Mutating a nanobody against the Rua1 C-terminal domain-containing protein

The target was the transcription regulator Rua1 C-terminal domain-containing protein from Fungi incertae sedis.

Target sequence: MPSFDLAPADIGNPDARPRRQKARFDGDLYTPQWVRYSGQTKEGFCQHCKPGKWLQLKNSAYWYHVQFYHGISATSGHYYRAPLQMSTFENGIKGVCHQCREVVAVCHAKKKDMALWFRHAHKCHVHHKPKSLKKR

Starting nanobody, numbered sequentially like the target: QVQLVESGGGLVQPGGSLRLSCAASRSLSPFVEMGWYRQAPGKERESVASHLGNVVIKYADSVKGRFTISRDNAKNTVYLQMNSLKPEDTAVYYCTTRDFVTQEESWGQGTQVTVSS

Here is the predicted structure of the unmutated complex.
């Protein structure tokens, strides 16, 4: 359970208290377990960040962040698949995509991250939404 | 915070084999590189082998054909099978991770491998 401190502007605002939110299905890495505020200002807590951070849910902020920073499909709730093969070059890394079978840049030149891979995976990979499991 | 625990080191004769294991304290995303570095006395650490997801990314030239890295994602464990060992392979072997998203690194405490008659 994360520890949450209220910002000074939130003191006296019951809406600012974090509350639990159910996952859509077992193994859902996308849906935030903690939310705060309501309506258009509702935020979800990204536990994948270190430290965790609050992001708005009613615009693209949370959606964009989790998919392109952490490589988790909003649809499937799972990590994108990693490349089948990778080659390191002077100015970056390229990988082979399982879906389109093309060689795709994994990162920008001189970067050692997954930024371009996540952009490719979002567009190219098939993202299956698991069935909701009824519990009790 | 990921903790890494190595095992499988020891003393072996030239031409012998050892298998190193490294267990991570929790499940890691497929975008975390796991692998092995080694450091011989008086030398700098060098990368030996590494995996990202289910893909081998690197073998040092000095170990190609003799060492094999593999990963068991269900056990959060990476292995280094070392065959045809030479005295030059004598070193402390460190399990390492590097998260491609956060750039954070973790290192195990190391396991000694000694190849001697």
């Amino acid at each position: 359970m994360p520890s949450f401190d209220l910002a000074p502007a939130d003191i006296g605002n019951p809406d600012a208290r974090p509350r639990r939110q159910k996952a859509r299905f077992d193994g859902d890495l996308y849906t935030p377990q903690w939310v705060r505020y309501s309506g258009q200002t509702k935020e979800g807590f990204c536990q994948h960040c270190k430290p965790g951070k609050w992001l708005q849910l009613k615009n693209s902020a949370y959606w964009y962040h989790v998919q392109f920073y952490h490589g988790i499909s909003a649809t499937s709730g799972h990590y994108y698949r990693a490349p089948l093969q990778m080659s390191t070059f002077e100015n970056g890394i390229k990988g082979v995509c399982h879906q389109c079978r093309e060689v795709v840049a994994v990162c920008h030149a001189k970067k050692k991250d997954m930024a371009l891979w996540f952009r490719h995976a979002h567009k190219c990979h098939v993202h299956h939404k698991p069935k909701s499991l009824k519990k009790r | 915070q990921v903790q890494l625990v190595e095992s499988g080191g020891g003393l072996v004769q030239p031409g012998g084999s050892l298998r190193l294991s490294c267990a991570a304290s929790r499940s890691l995303s497929p975008f975390v590189e796991m692998g092995w570095y080694r450091q011989a006395p008086g030398k700098e650490r060098e990368s030996v082998a590494s995996h990202l997801g289910n893909v081998v990314i690197k073998y040092a030239d000095s170990v190609k054909g003799r060492f094999t890295i593999s990963r068991d994602n269900a056990k959060n464990t990476v292995y280094l099978q070392m065959n045809s060992l030479k005295p030059e392979d004598t070193a402390v072997y460190y399990c390492t991770t590097r998260d491609f998203v956060t750039q954070e690194e973790s290192w195990g405490q190391g396991t000694q491998v000694t190849v001697s008659s």

All structures and effects described here were computed rather than measured, and real binding may differ.

The first mutant combined P30F in CDR1 with V101L in CDR3, and predicted binding was about unchanged. The pose shifted, and position 30 left the target's Y79 for A82, P83 and M86. L101 kept valine's contact with target F118, reached Y79 and formed a backbone hydrogen bond with H70. Binder S29 and F31 both lost Y79, so gains and losses may have cancelled. The starting design remained the incumbent, the best so far.

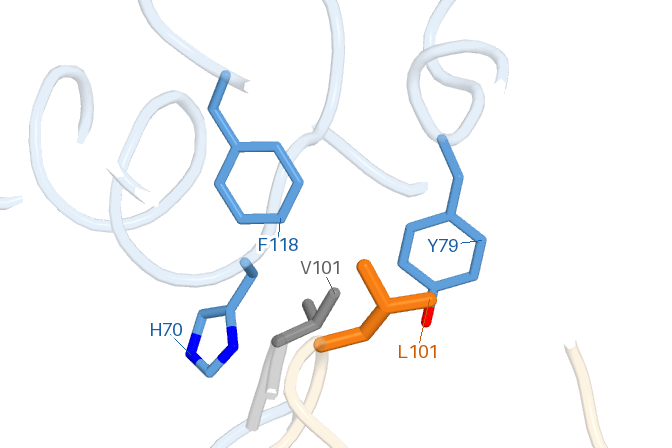
V101L near target H70, Y79 and F118, with the old binder laid onto the new pose and the old side chain gray, the new one orange and target residues blue. The close-ups each come from a single predicted structure, whose polar contacts are dashed; only those that persist from model to model count as bonds in the text.

F31Y in CDR1, paired with G53N in CDR2, was predicted to impair binding. F31 had nestled among target G71, Y79, Y80, A82, M114 and F118. Tyrosine hydrogen-bonded to the backbones of G71 and Y80 but lost A82, while N53 found no lasting partner where glycine had grazed A82. Burying a hydroxyl may have cost more than the bonds repaid, though either mutation could have been responsible.

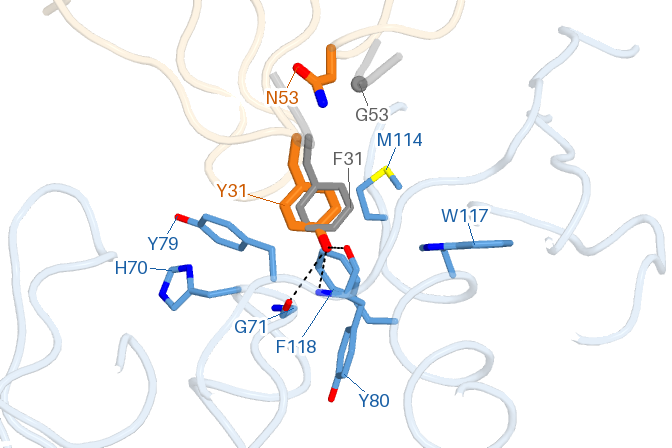
F31Y and G53N with target H70, G71, Y79, Y80, M114, W117 and F118.

P30F together with F100N in CDR3 performed about as well as the incumbent in silico and was not kept. F100 had rested against target I93, K112, D113 and M114, of which asparagine retained K112 and M114. The pose again shifted, with F30 meeting the target's A82, P83 and M86. That new hydrophobic contact may have offset the loss of the ring at 100.

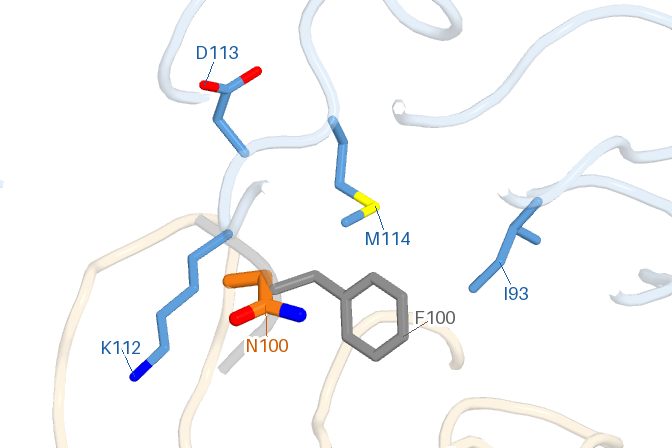
F100N with target I93, K112, D113 and M114.

F100V alone was far inferior by the score. The mutant could not be placed reliably on the target, so its contacts are unknown. A short, branched valine plausibly could not span the surface from target I93 to M114 as phenylalanine had.

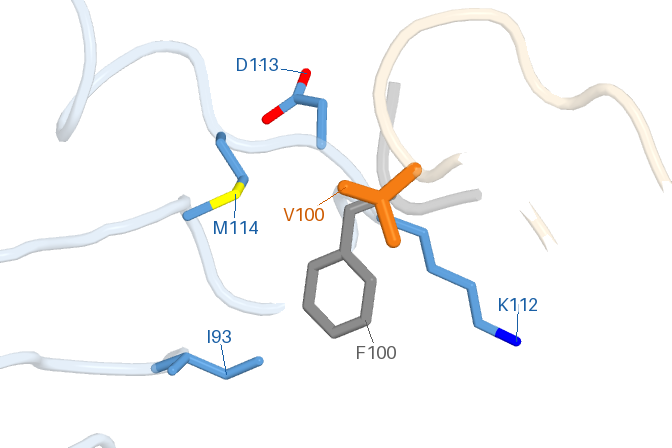
F100V with target I93, K112, D113 and M114.

With L52K in CDR2, predicted binding was much weaker. Leucine had lain against the target's M86, and the lysine mutant had no dependable binding geometry. A positive charge probably suited this nonpolar contact poorly.

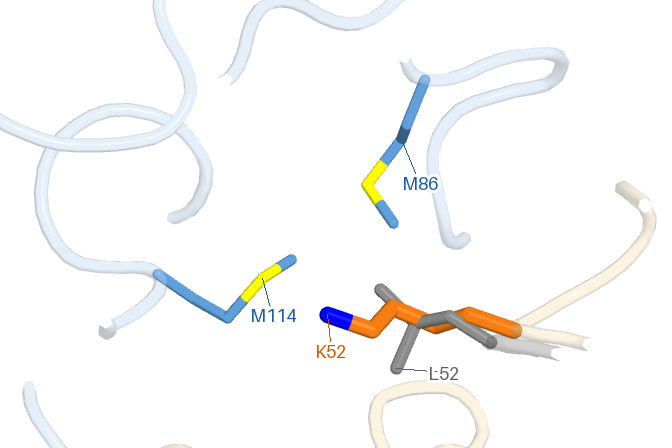
L52K with target M86 and M114.

The combination of L52F and F100L underperformed in silico. F52 reached beyond target M86 to I93 and M114, while L100 gave up I93 and D113. In the shifted pose, binder E33 gained a salt bridge with target K112, but S29, P30 and F31 all came away from Y79. The new contacts apparently did not make up for those lost, and the two mutations' effects could not be separated.

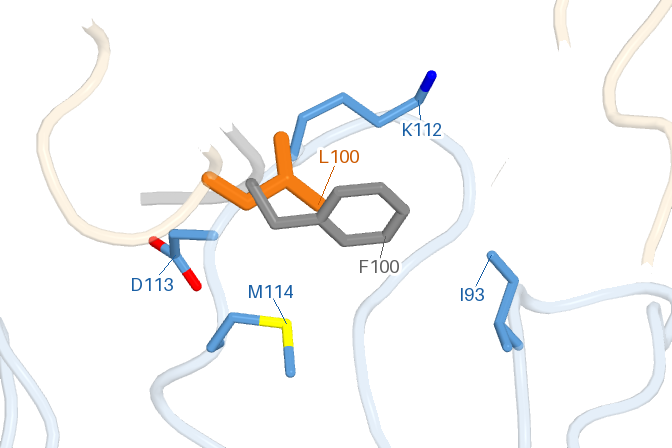
F100L with target I93, K112, D113 and M114.

V55S in CDR2 with T102D in CDR3 was predicted to improve binding, and this mutant became the incumbent. Valine had leaned on target L84 and Q85, whereas serine hydrogen-bonded to the backbone of L84. T102 had lacked a stable partner, but aspartate formed a salt bridge with target K50. Each supplied a complementary polar group, so either or both may have helped.

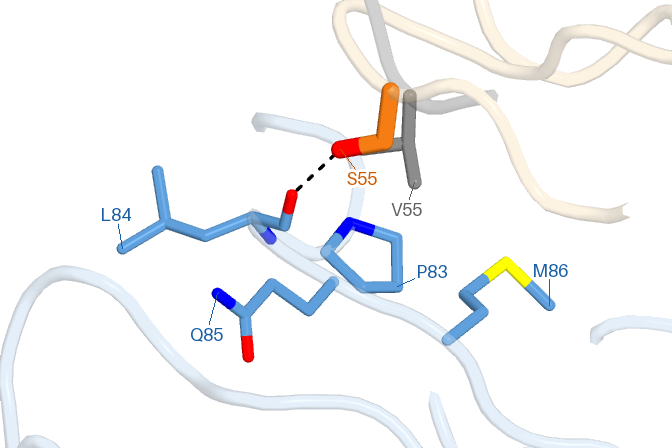
V55S with target P83, L84, Q85 and M86.

On this new background, the V101A mutant was predicted to bind more weakly. Valine had contacted target H70 and F118, while alanine only brushed Y69. A lone methyl group was probably too short to reach the F118 ring.

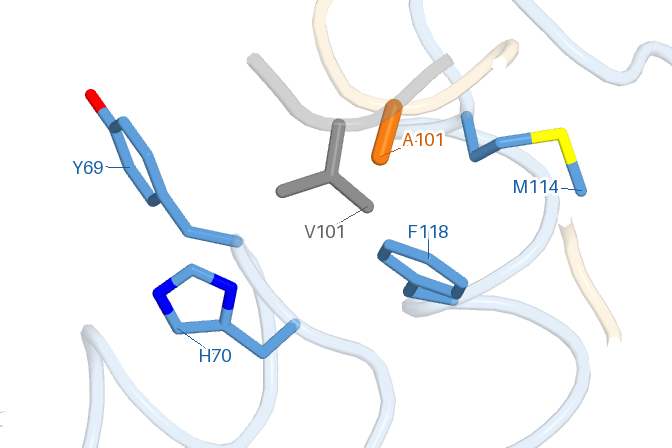
V101A with target Y69, H70, M114 and F118.

S29G in CDR1 was predicted to impair binding severely. Serine had sat against target Y79, but glycine held no persistent contact, and binder F31 lost target G71. Besides removing a side chain, glycine may have loosened the loop that positions F31.

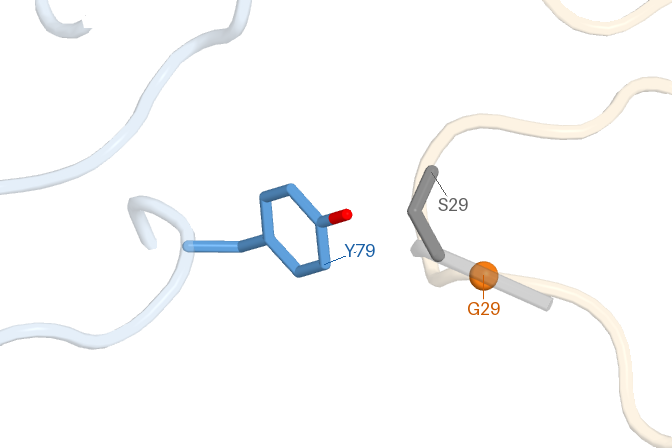
S29G with target Y79.

F100Y outperformed the incumbent in silico and replaced it. Tyrosine kept target D113 and M114 and reached M86 in place of I93 and K112, while binder I57 lost its own contact with M86. The large ring was preserved with slightly longer reach, but no new hydrogen bond appeared, and the contacts did not clearly explain the gain.

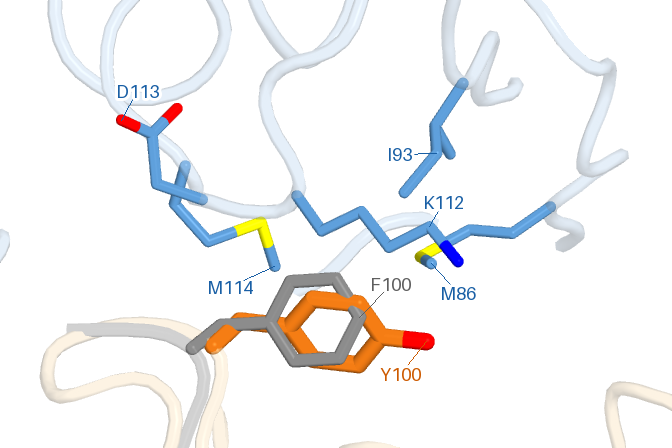
F100Y with target M86, I93, K112, D113 and M114.

V101A, now made alongside Y100, was far inferior by the score. Alanine touched target H70 but again lost F118. Binder S55 also stopped leaning on target L84, and Y100 slipped off M86. Both alanine mutants thus suggested that position 101 needs enough nonpolar bulk to meet F118.

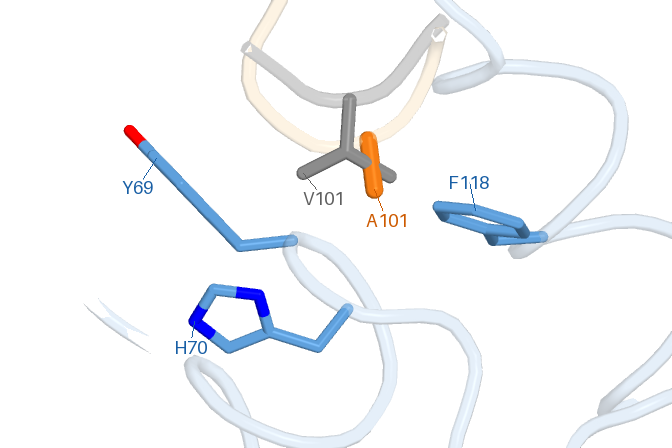
V101A with target Y69, H70 and F118.

Predicted binding was far weaker with P30N. Proline had lain against target Y79, and no trustworthy pose emerged for asparagine. Since mutants carrying phenylalanine here had held level, albeit with other mutations, the loss of a nonpolar ring may have mattered more than the loss of proline's rigidity.

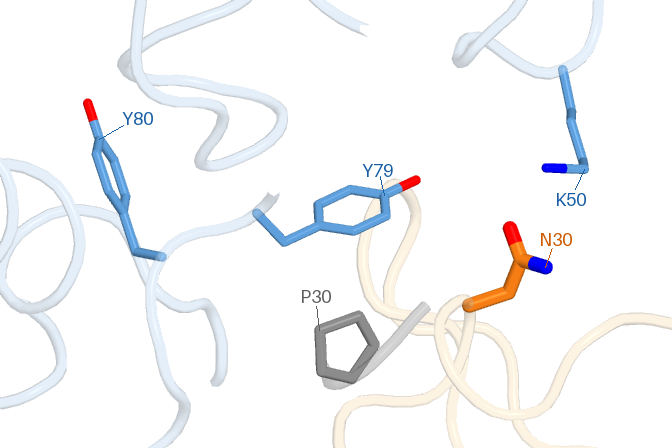
P30N near target K50, Y79 and Y80, with the mutant laid onto the earlier design's pose.

R98Y in CDR3 was superior by the score and was carried forward. Arginine had contacted target K112 and hydrogen-bonded to its backbone, but had also brought a positive charge close to that lysine. Tyrosine preserved both interactions without the charge. Relief of repulsion probably explained the gain, which came even though binder Q103 lost its hydrogen bond to the K112 backbone.

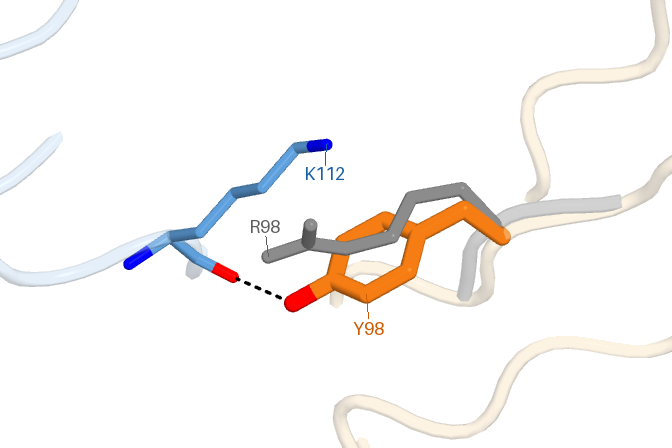
R98Y with target K112.

The Y100H mutant was predicted to bind much more weakly. In the incumbent, Y100 touched target M86, K112, D113 and M114, of which histidine kept only M114. Binder Y98 also lost its hold on K112, and Q103 took its place. The smaller, more polar ring seemingly covered too little of this patch, and unlike in the earlier asparagine mutant, there was no F30 to offer contacts elsewhere.

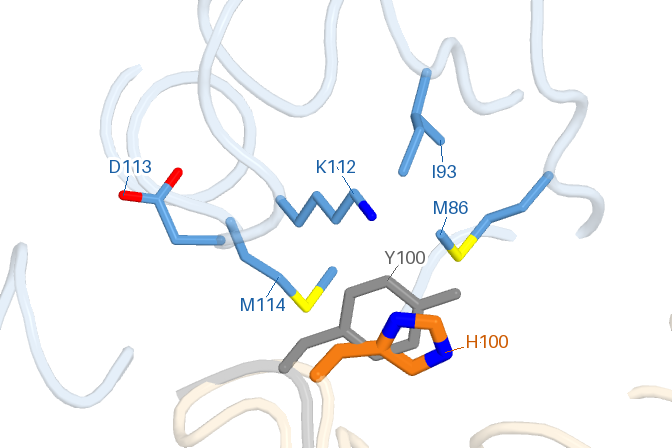
Y100H with target M86, I93, K112, D113 and M114.

L52R underperformed by a wide margin in silico. Leucine had fitted against target A82 and M86, while arginine turned to K112 and M114 and hydrogen-bonded to the backbones of K112 and D113. The pose moved, costing binder F31 its contact with target G71 and Y98 its hydrogen bond to K112. As with lysine, a long, charged side chain appeared ill-suited to this site, even with new hydrogen bonds.

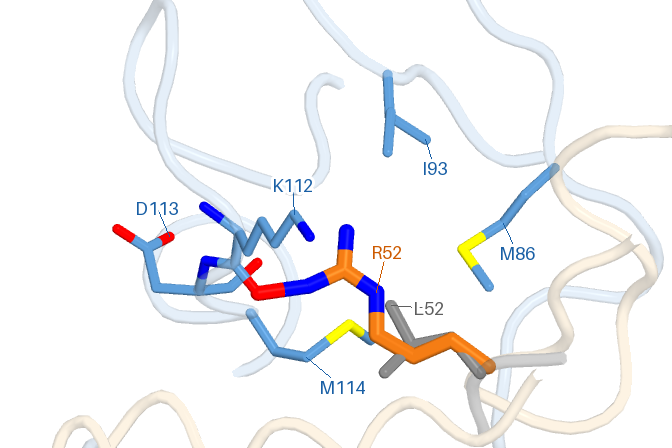
L52R near target M86, I93, K112, D113 and M114, with the old binder laid onto the new pose.

I57R in CDR2 was predicted to impair binding sharply. Isoleucine had rested on target Q85 and M86, but arginine settled on no partner, and binder L52 lost target A82. Binder V56 picked up Q85 and R26 touched K50, apparently to little benefit. The surface around target M86 again seemed to prefer a hydrocarbon to a positive charge.

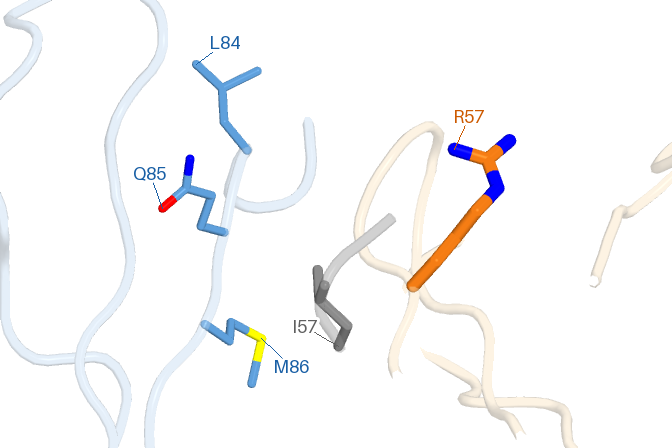
I57R with target L84, Q85 and M86.

The best design overall carried V55S, R98Y, F100Y and T102D. It had a confidently modelled interface and was predicted to bind far more tightly than the starting nanobody.

Final sequence: QVQLVESGGGLVQPGGSLRLSCAASRSLSPFVEMGWYRQAPGKERESVASHLGNSVIKYADSVKGRFTISRDNAKNTVYLQMNSLKPEDTAVYYCTTYDYVDQEESWGQGTQVTVSS

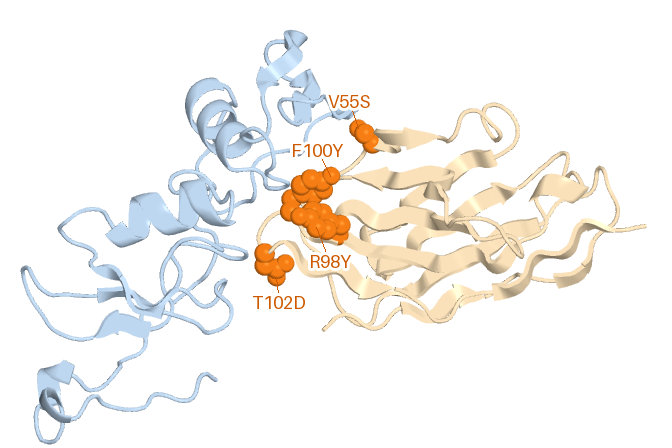
The whole final complex, with the target pale blue, the binder pale orange and the side chains that differ from the start as orange spheres.

Against this target, the predictions favor a largely hydrophobic interface supported by a few matched polar groups. In CDR1, they favor keeping S29 and P30 against target Y79, and F31 in the pocket that includes Y79, Y80, M114 and F118. In CDR2, they favor nonpolar L52 and I57 beside target M86. In CDR3, they favor an uncharged tyrosine at 98 against target K112, tyrosine at 100 across M86 and K112 to M114, and at least valine's bulk at 101 against F118. Serine at 55, bonded to the target's L84 backbone, and aspartate at 102, paired with its K50, were favored as a pair.

The predictions disfavor positive charge at binder positions 52, 57 and 98, trimming 29 to glycine or 101 to alanine, asparagine at 30, and valine or histidine at 100. Extra hydrogen bonds or contacts brought no predicted gain when they drew CDR1 away from its original seat on the target.